A methionine lies near the end of an exposed strand in the target, a Flavobacterium organic hydroperoxide reductase of the OsmC/OhrA family. That strand and a neighboring helix formed the site for a 93-residue minibinder. Every structure and binding outcome described here was computed, not measured.

Target: MENILSYQVKTTWKESRVGEISSPVLNNVIEVATPPEFAKGIAGLWSPEHLLAGAVSSCFMTTFLAVAEKMRMKFIRFDCTATLFLERTEGKLNAIQITIHPTITVSNSHDSGKGLKVLDVSAKSCIISNMLKPEITIIPQIIVEMHRTV

Starting binder: RKPDFTLILEVKRDDDDDDDDDEEDERRYRREIREARREFRRVAREIARERGERFAGFFFDDDDEEEEEEEEVEEVEEEDGRITVTFRVRPPR

A model of the two together, with the target as the first chain:
């Protein structure tokens, strides 16, 4: 058998600048629209821009979980914010950058370095980020939650 | 421009009435801060060195300064029980 995996989605127009993204193997759909910064855009809905940022942040999270488990790092919380930047030049929009702010909260002061290493390995292993043309900048953050003695 | 690495040391404080242990708690607290900063800085240097080796590991045929040194910048801000450490490695001039 071949070593190819495929993931298929379908976008169906519904009305105005709104549509739905679905897949026969997924239970839920994503309502999508033109973002409000564009003509006839609609606030409050996912946009192609949000979906691209979400693909990056979610890929980072799933990669982080696998790497943290393999490296036996304990953590309290994980958050990852991805921001897609578009630049308008002479009436044209270009995707120029994606920044990723992963944050791990750990309870042990000795894990500040290990946490950073786990994030670095995760960044190198994220396949979605590695295939994108815009520059991807990772700005890792470690929170060490310290407790005063009681 | 943007810092490459950020460490935040966040203290969860219990507003108990046990004032007699403040000096011992303060010494332990400061030791933990130093340990966290030391480990963070050690790993950040390793990562920055790896990045530098990929982009500037080859000498150019310019016969430039073979002994140029990377600069490290550590900025520390303290605000309401939170210490933010930003660590960057600047390319040599």
């Amino acid at each position: 058998m071949e070593n190819i995996l495929s993931y298929q989605v379908k976008t169906t127009w519904k009305e105005s600048r709104v549509g739905e993204i679905s897949s026969p193997v997924l239970n839920n759909v994503i309502e999508v629209a033109t973002p409000p910064e564009f003509a006839k855009g609609i606030a409050g809905l996912w946009s192609p821009e949000h979906l691209l940022a979400g693909a990056v942040s979610s890929c980072f999270m799933t990669t982080f979980l696998a790497v943290a488990e393999k490296m036996r790092m304990k953590f309290i919380r994980f958050d990852c914010t991805a921001t897609l930047f578009l630049e308008r030049t002479e009436g044209k929009l270009n995707a120029i950058q994606i920044t990723i702010h992963p944050t791990i909260t750990v309870s042990n002061s000795h894990d500040s370095g290990k946490g950073l290493k786990v994030l670095d390995v995760s960044a190198k292993s994220c396949i979605i980020s590695n295939m994108l043309k815009p520059e991807i900048t990772i700005i890792p953050q470690i929170i060490v939650e310290m407790h005063r003695t009681v | 421009r943007k810092p490459d690495f950020t460490l935040i040391l966040e203290v969860k404080r219990d507003d108990d009435d046990d004032d007699d242990d403040d000096e011992e708690d303060e010494r332990r607290y400061r030791r933990e801060i130093r340990e966290a900063r030391r480990e963070f800085r050690r790993v950040a240097r390793e990562i920055a060195r790896e990045r530098g080796e990929r982009f500037a590991g080859f000498f150019f045929d310019d016969d430039d300064e073979e002994e140029e040194e990377e600069e490290e910048v550590e900025e520390v801000e303290e605000e309401d029980g939170r210490i933010t450490v930003t660590f960057r490695v600047r390319p040599p001039r």

In the starting model, the binder's first strand paired with the target's backbone from P140 to M146, while its first helix lay against the target helix bearing S109, L116 and D120. Each design was made from the running best, initially this starting binder.

## F5→Y and D25→M

Binder F5 packed against the target's L116 and P140, and binder D25 hydrogen-bonded to target T149. The predicted effect of swapping both was neutral, and neither swap was kept. Y5 preserved the ring's contacts, while M25 traded the hydrogen bond for packing against target R148.

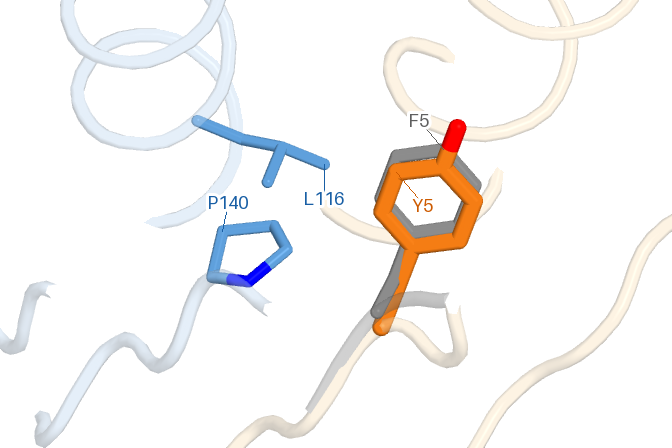
F5→Y beside target L116 and P140, with the old side chain gray, the new one orange and target residues blue. These views use one predicted model apiece and draw its polar contacts as dashes; the text goes by what most predictions agree on, which may be fewer bonds.

## D14→A

Binder D14, in the loop after the first strand, only grazed target V150. The alanine variant was predicted to bind more tightly and became the running best. A14 formed a backbone hydrogen bond with target M146 and packed against H147. The binder also shifted along the target strand: its T6 now met I139, and its L7 replaced F5 against L116 and P140. Removing a charged side chain that competes for backbone hydrogen bonds may have let the pairing extend into the loop.

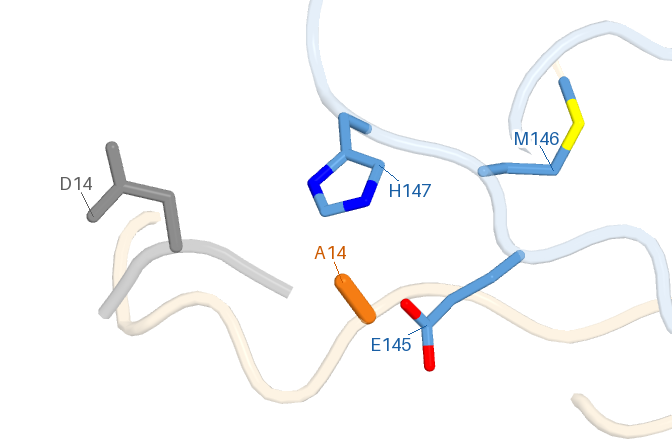
D14→A near target E145, M146 and H147, with the old binder laid onto the new pose.

## E39→M

On the binder's helix, E39 lay just within reach of target H110, S112 and G113. The methionine variant performed worse than the running best in the model and was dropped. M39 made no closer contact, and the binder's strand slipped back toward its starting arrangement. The methionine apparently found nothing to bury itself against.

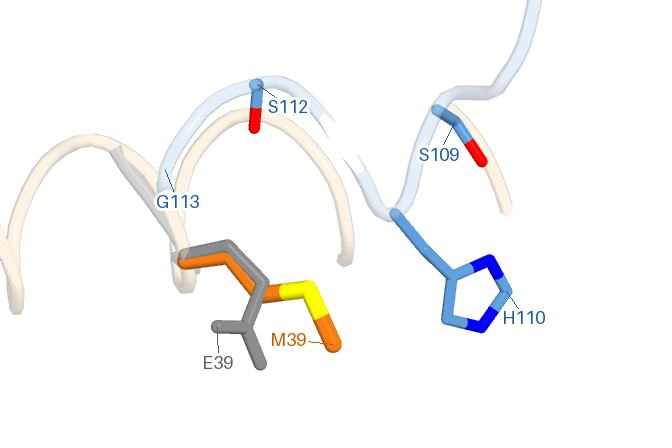
E39→M near target S109, H110, S112 and G113.

## F40→L

Binder F40 packed against target S112, L116 and I142, bridging helix and strand. According to the model, leucine probably impaired recognition, so phenylalanine stayed. L40 kept S112 and L116 but lost I142, and the backbone bond between binder A14 and target M146 also disappeared. The smaller side chain was probably too short to span this hydrophobic patch.

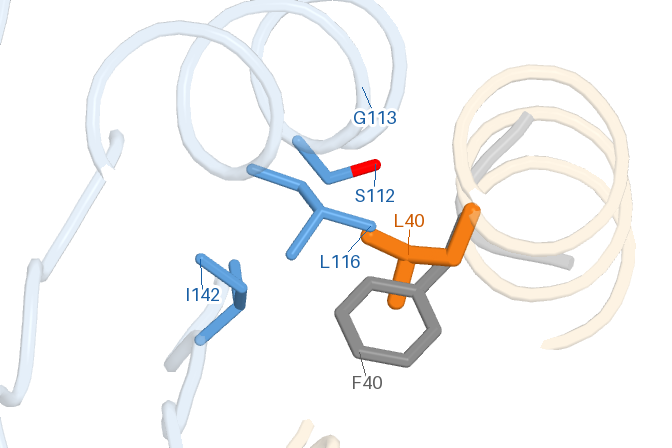
F40→L among target S112, G113, L116 and I142.

## K12→L and E35→Q

Binder K12 packed against target I143 and E145, formed a salt bridge with E145, and paired with the backbone of V144 and M146. Binder E35 hydrogen-bonded to target H110. The double swap was computed to be unfavorable and was set aside. Q35 kept its bond, but L12 lost the salt bridge and moved toward target H147 as the pose shifted. The missing charge was a plausible cause, though neither swap was tested alone.

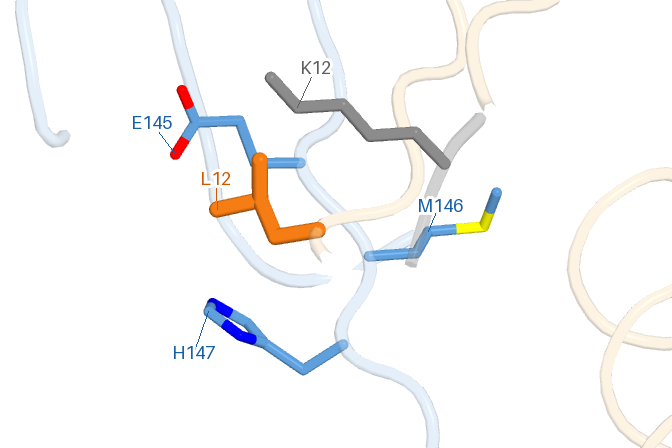
K12→L near target E145, M146 and H147, with the old binder laid onto the new pose.

## A14→E and A36→L

Binder A14 lay against target M146 and H147, while binder A36 packed on target S109 and hydrogen-bonded through its backbone to S112. This variant was predicted to bind far less tightly than the running best and was discarded. No reliable complex emerged. Leucine may have crowded the closely apposed helices, or glutamate may have restored an unwelcome charge at position 14; the two could not be separated.

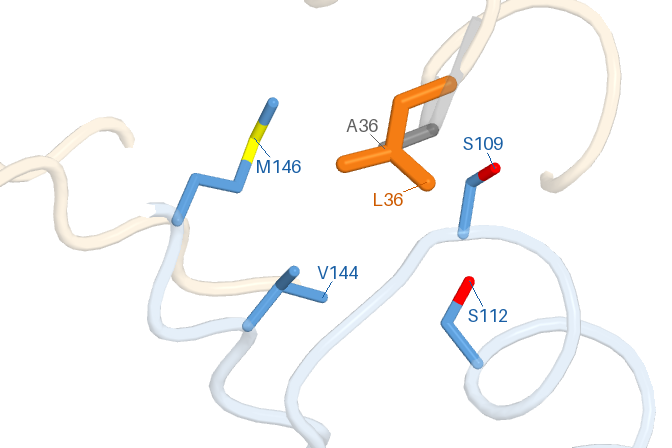
A36→L near target S109, S112, V144 and M146.

## L7→I

Binder L7 rested on target L116 and P140. With isoleucine there, the design performed worse in the model, and leucine was retained. I7 touched the same residues, so the contacts did not explain the decline.

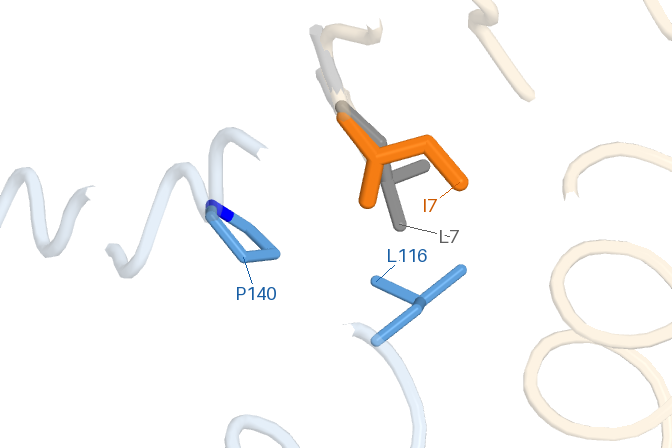
L7→I beside target L116 and P140.

## R28→F

Binder R28 brushed target H147 and T149. The prediction was that phenylalanine probably weakened recognition, and the swap was not kept. F28 only skimmed H147, and although binder I33 gained contact with target M146, the salt bridge from binder K12 to target E145 was lost. The ring seemed to gain little at this exposed edge.

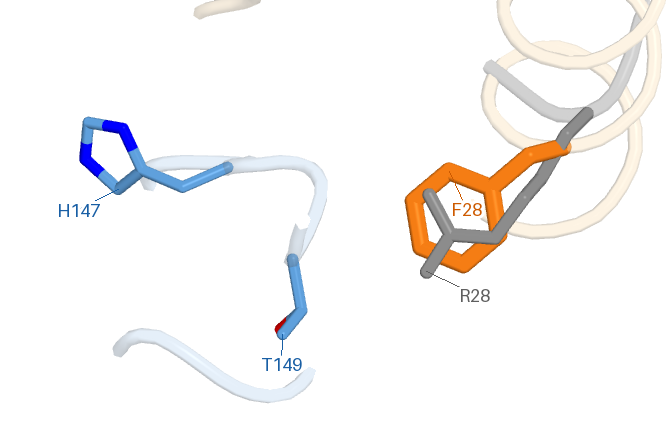
R28→F near target H147 and T149.

## K12→R

Binder K12 still lay across target I143 and E145, salt-bridged to the latter and close to the like-charged R77. Arginine was computed to be favorable, and this design became the running best. R12 had the same partners, while binder F40 lost contact with target S112. The contacts gave no clear reason for the gain, although arginine's broad guanidinium group may engage a carboxylate better than lysine's amine does.

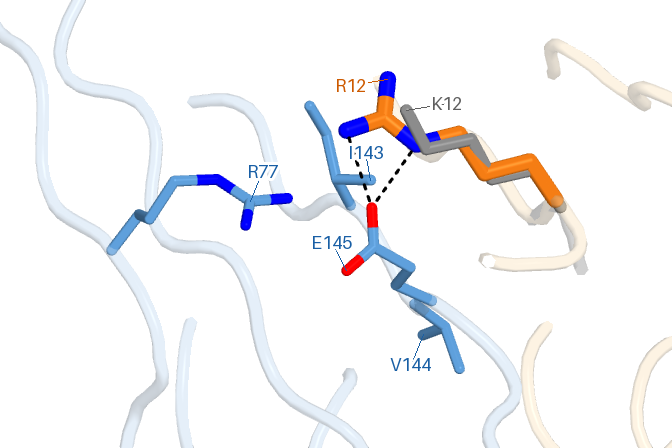
R12 after the K12→R swap, beside target R77, I143, V144 and E145.

## R12→L and A44→Y

Binder R12 held the salt bridge to target E145, and binder A44 lay at the fringe of target L116. Predicted binding fell far below that of the running best, and both swaps were discarded. The model could not place the binder with confidence. Leucine again removed the positive charge, and tyrosine may have been too bulky beside the target helix, but either or both could have been responsible.

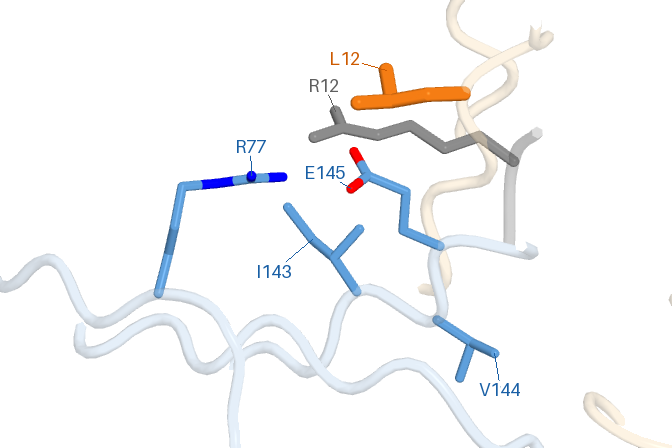
R12→L near target R77, I143, V144 and E145, with the variant laid onto the earlier design's pose.

## L7→G and E32→L

Binder L7 packed on target L116 and P140. Binder E32 hydrogen-bonded to target S109 and packed against S109 and M146. The double variant performed better in the model and became the running best.

L32 gave up the hydrogen bond but packed against V144 as well as S109 and M146, a largely nonpolar surface likely to suit leucine better than glutamate. G7 made almost no contact, and binder F5 returned to L116 and P140. Binder K2 also gained a salt bridge to target E135. Either swap could have contributed, since neither was made alone.

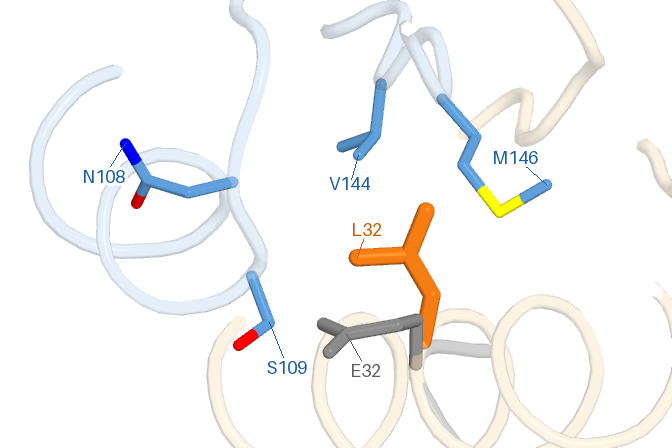
E32→L among target N108, S109, V144 and M146.

## G7→W

Binder G7 only grazed target I139 and P140. According to the model, tryptophan probably left recognition intact, and glycine stayed. W7 packed on target L116 and P140, but binder F5 lost those contacts and binder K2 lost its salt bridge. Positions 5 and 7 appeared to compete for one patch, so added bulk merely changed its occupant.

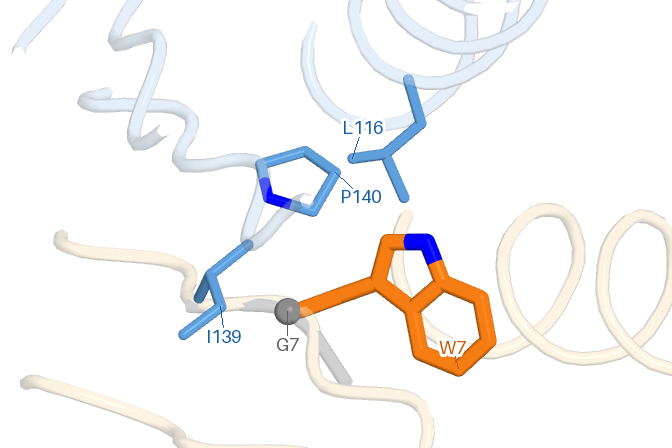
G7→W near target L116, I139 and P140.

## V43→A

Binder V43 packed against target G113, L116 and K117. Alanine had no appreciable predicted effect and was not carried forward. A43 reached the same residues while salt bridges elsewhere changed partners. The helices were probably close enough here for a methyl group to suffice.

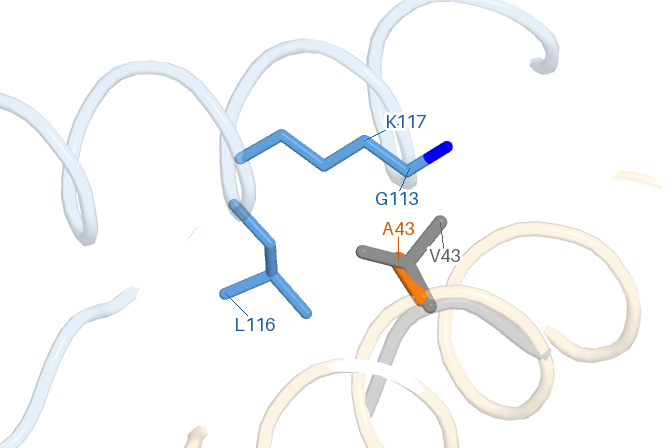
V43→A against target G113, L116 and K117.

## K2→T

Near the binder's N-terminus, K2 formed a salt bridge with target E135. The threonine variant was predicted to bind about as tightly as the running best, which remained unchanged. T2 made no lasting contact, and binder D18 lost its bridge to target R148. These peripheral charge pairs probably contributed little, as is common in solvent-exposed positions.

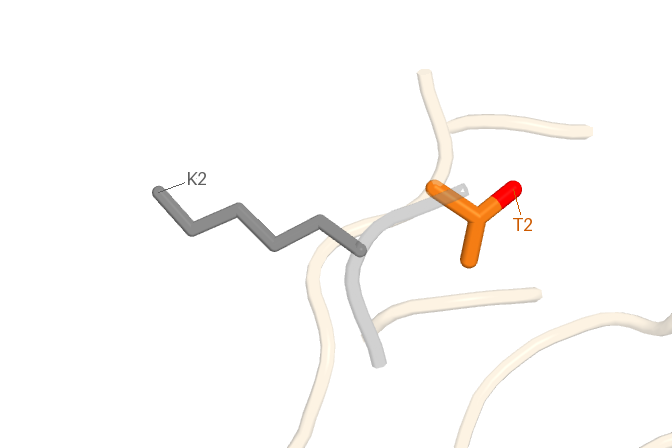
K2→T, with the old binder laid onto the new pose and no target residue near enough to draw.

## E35→T

Binder E35 now hydrogen-bonded to target S109. In the model, the threonine variant performed on par with the running best and was not adopted. T35 kept the bond, suggesting that a polar group served here whether charged or not.

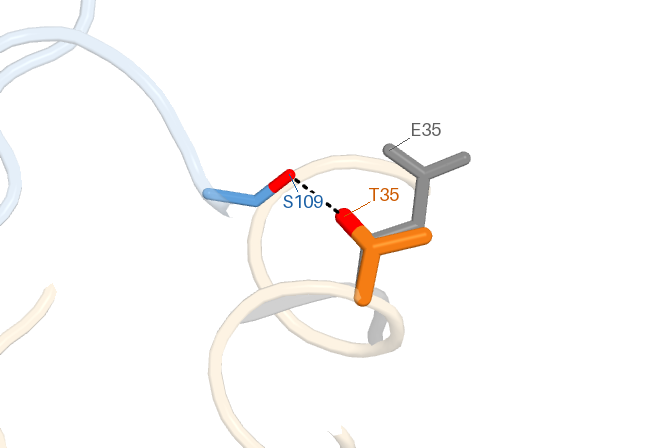
E35→T beside target S109.

## The overall best design

The best design carried L7→G, K12→R, D14→A and E32→L. It was predicted to bind far better than the starting binder, with a confidently modelled interface.

Final binder: RKPDFTGILEVRRADDDDDDDDEEDERRYRRLIREARREFRRVAREIARERGERFAGFFFDDDDEEEEEEEEVEEVEEEDGRITVTFRVRPPR

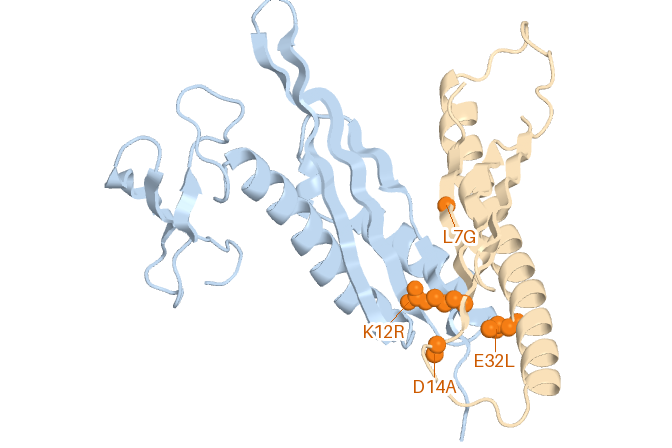
The final complex, with the target pale blue, the binder pale orange and side chains that differ from the start as orange spheres.

## What the target wants

The predictions favored a binder strand paired with the target's backbone from P140 to M146. Along it, they favored a positive side chain at binder position 12 facing target E145, arginine over lysine, and alanine over aspartate at position 14.

On the binder's helix, they favored phenylalanine at 40 to reach both L116 and I142 of the target. Leucine at 32 fitted against target V144 and M146, though its benefit was seen only together with G7. Either binder position 5 or 7 could cover target L116 and P140. Positions 2, 35 and 43 tolerated the smaller residues tried.

The predictions argued against shrinking F40, isoleucine at 7, and hydrophobic replacements at the binder's marginal positions 28 and 39. Enlarging A36 or A44 and removing the charge at 12 also warranted caution, although that evidence came only from paired swaps.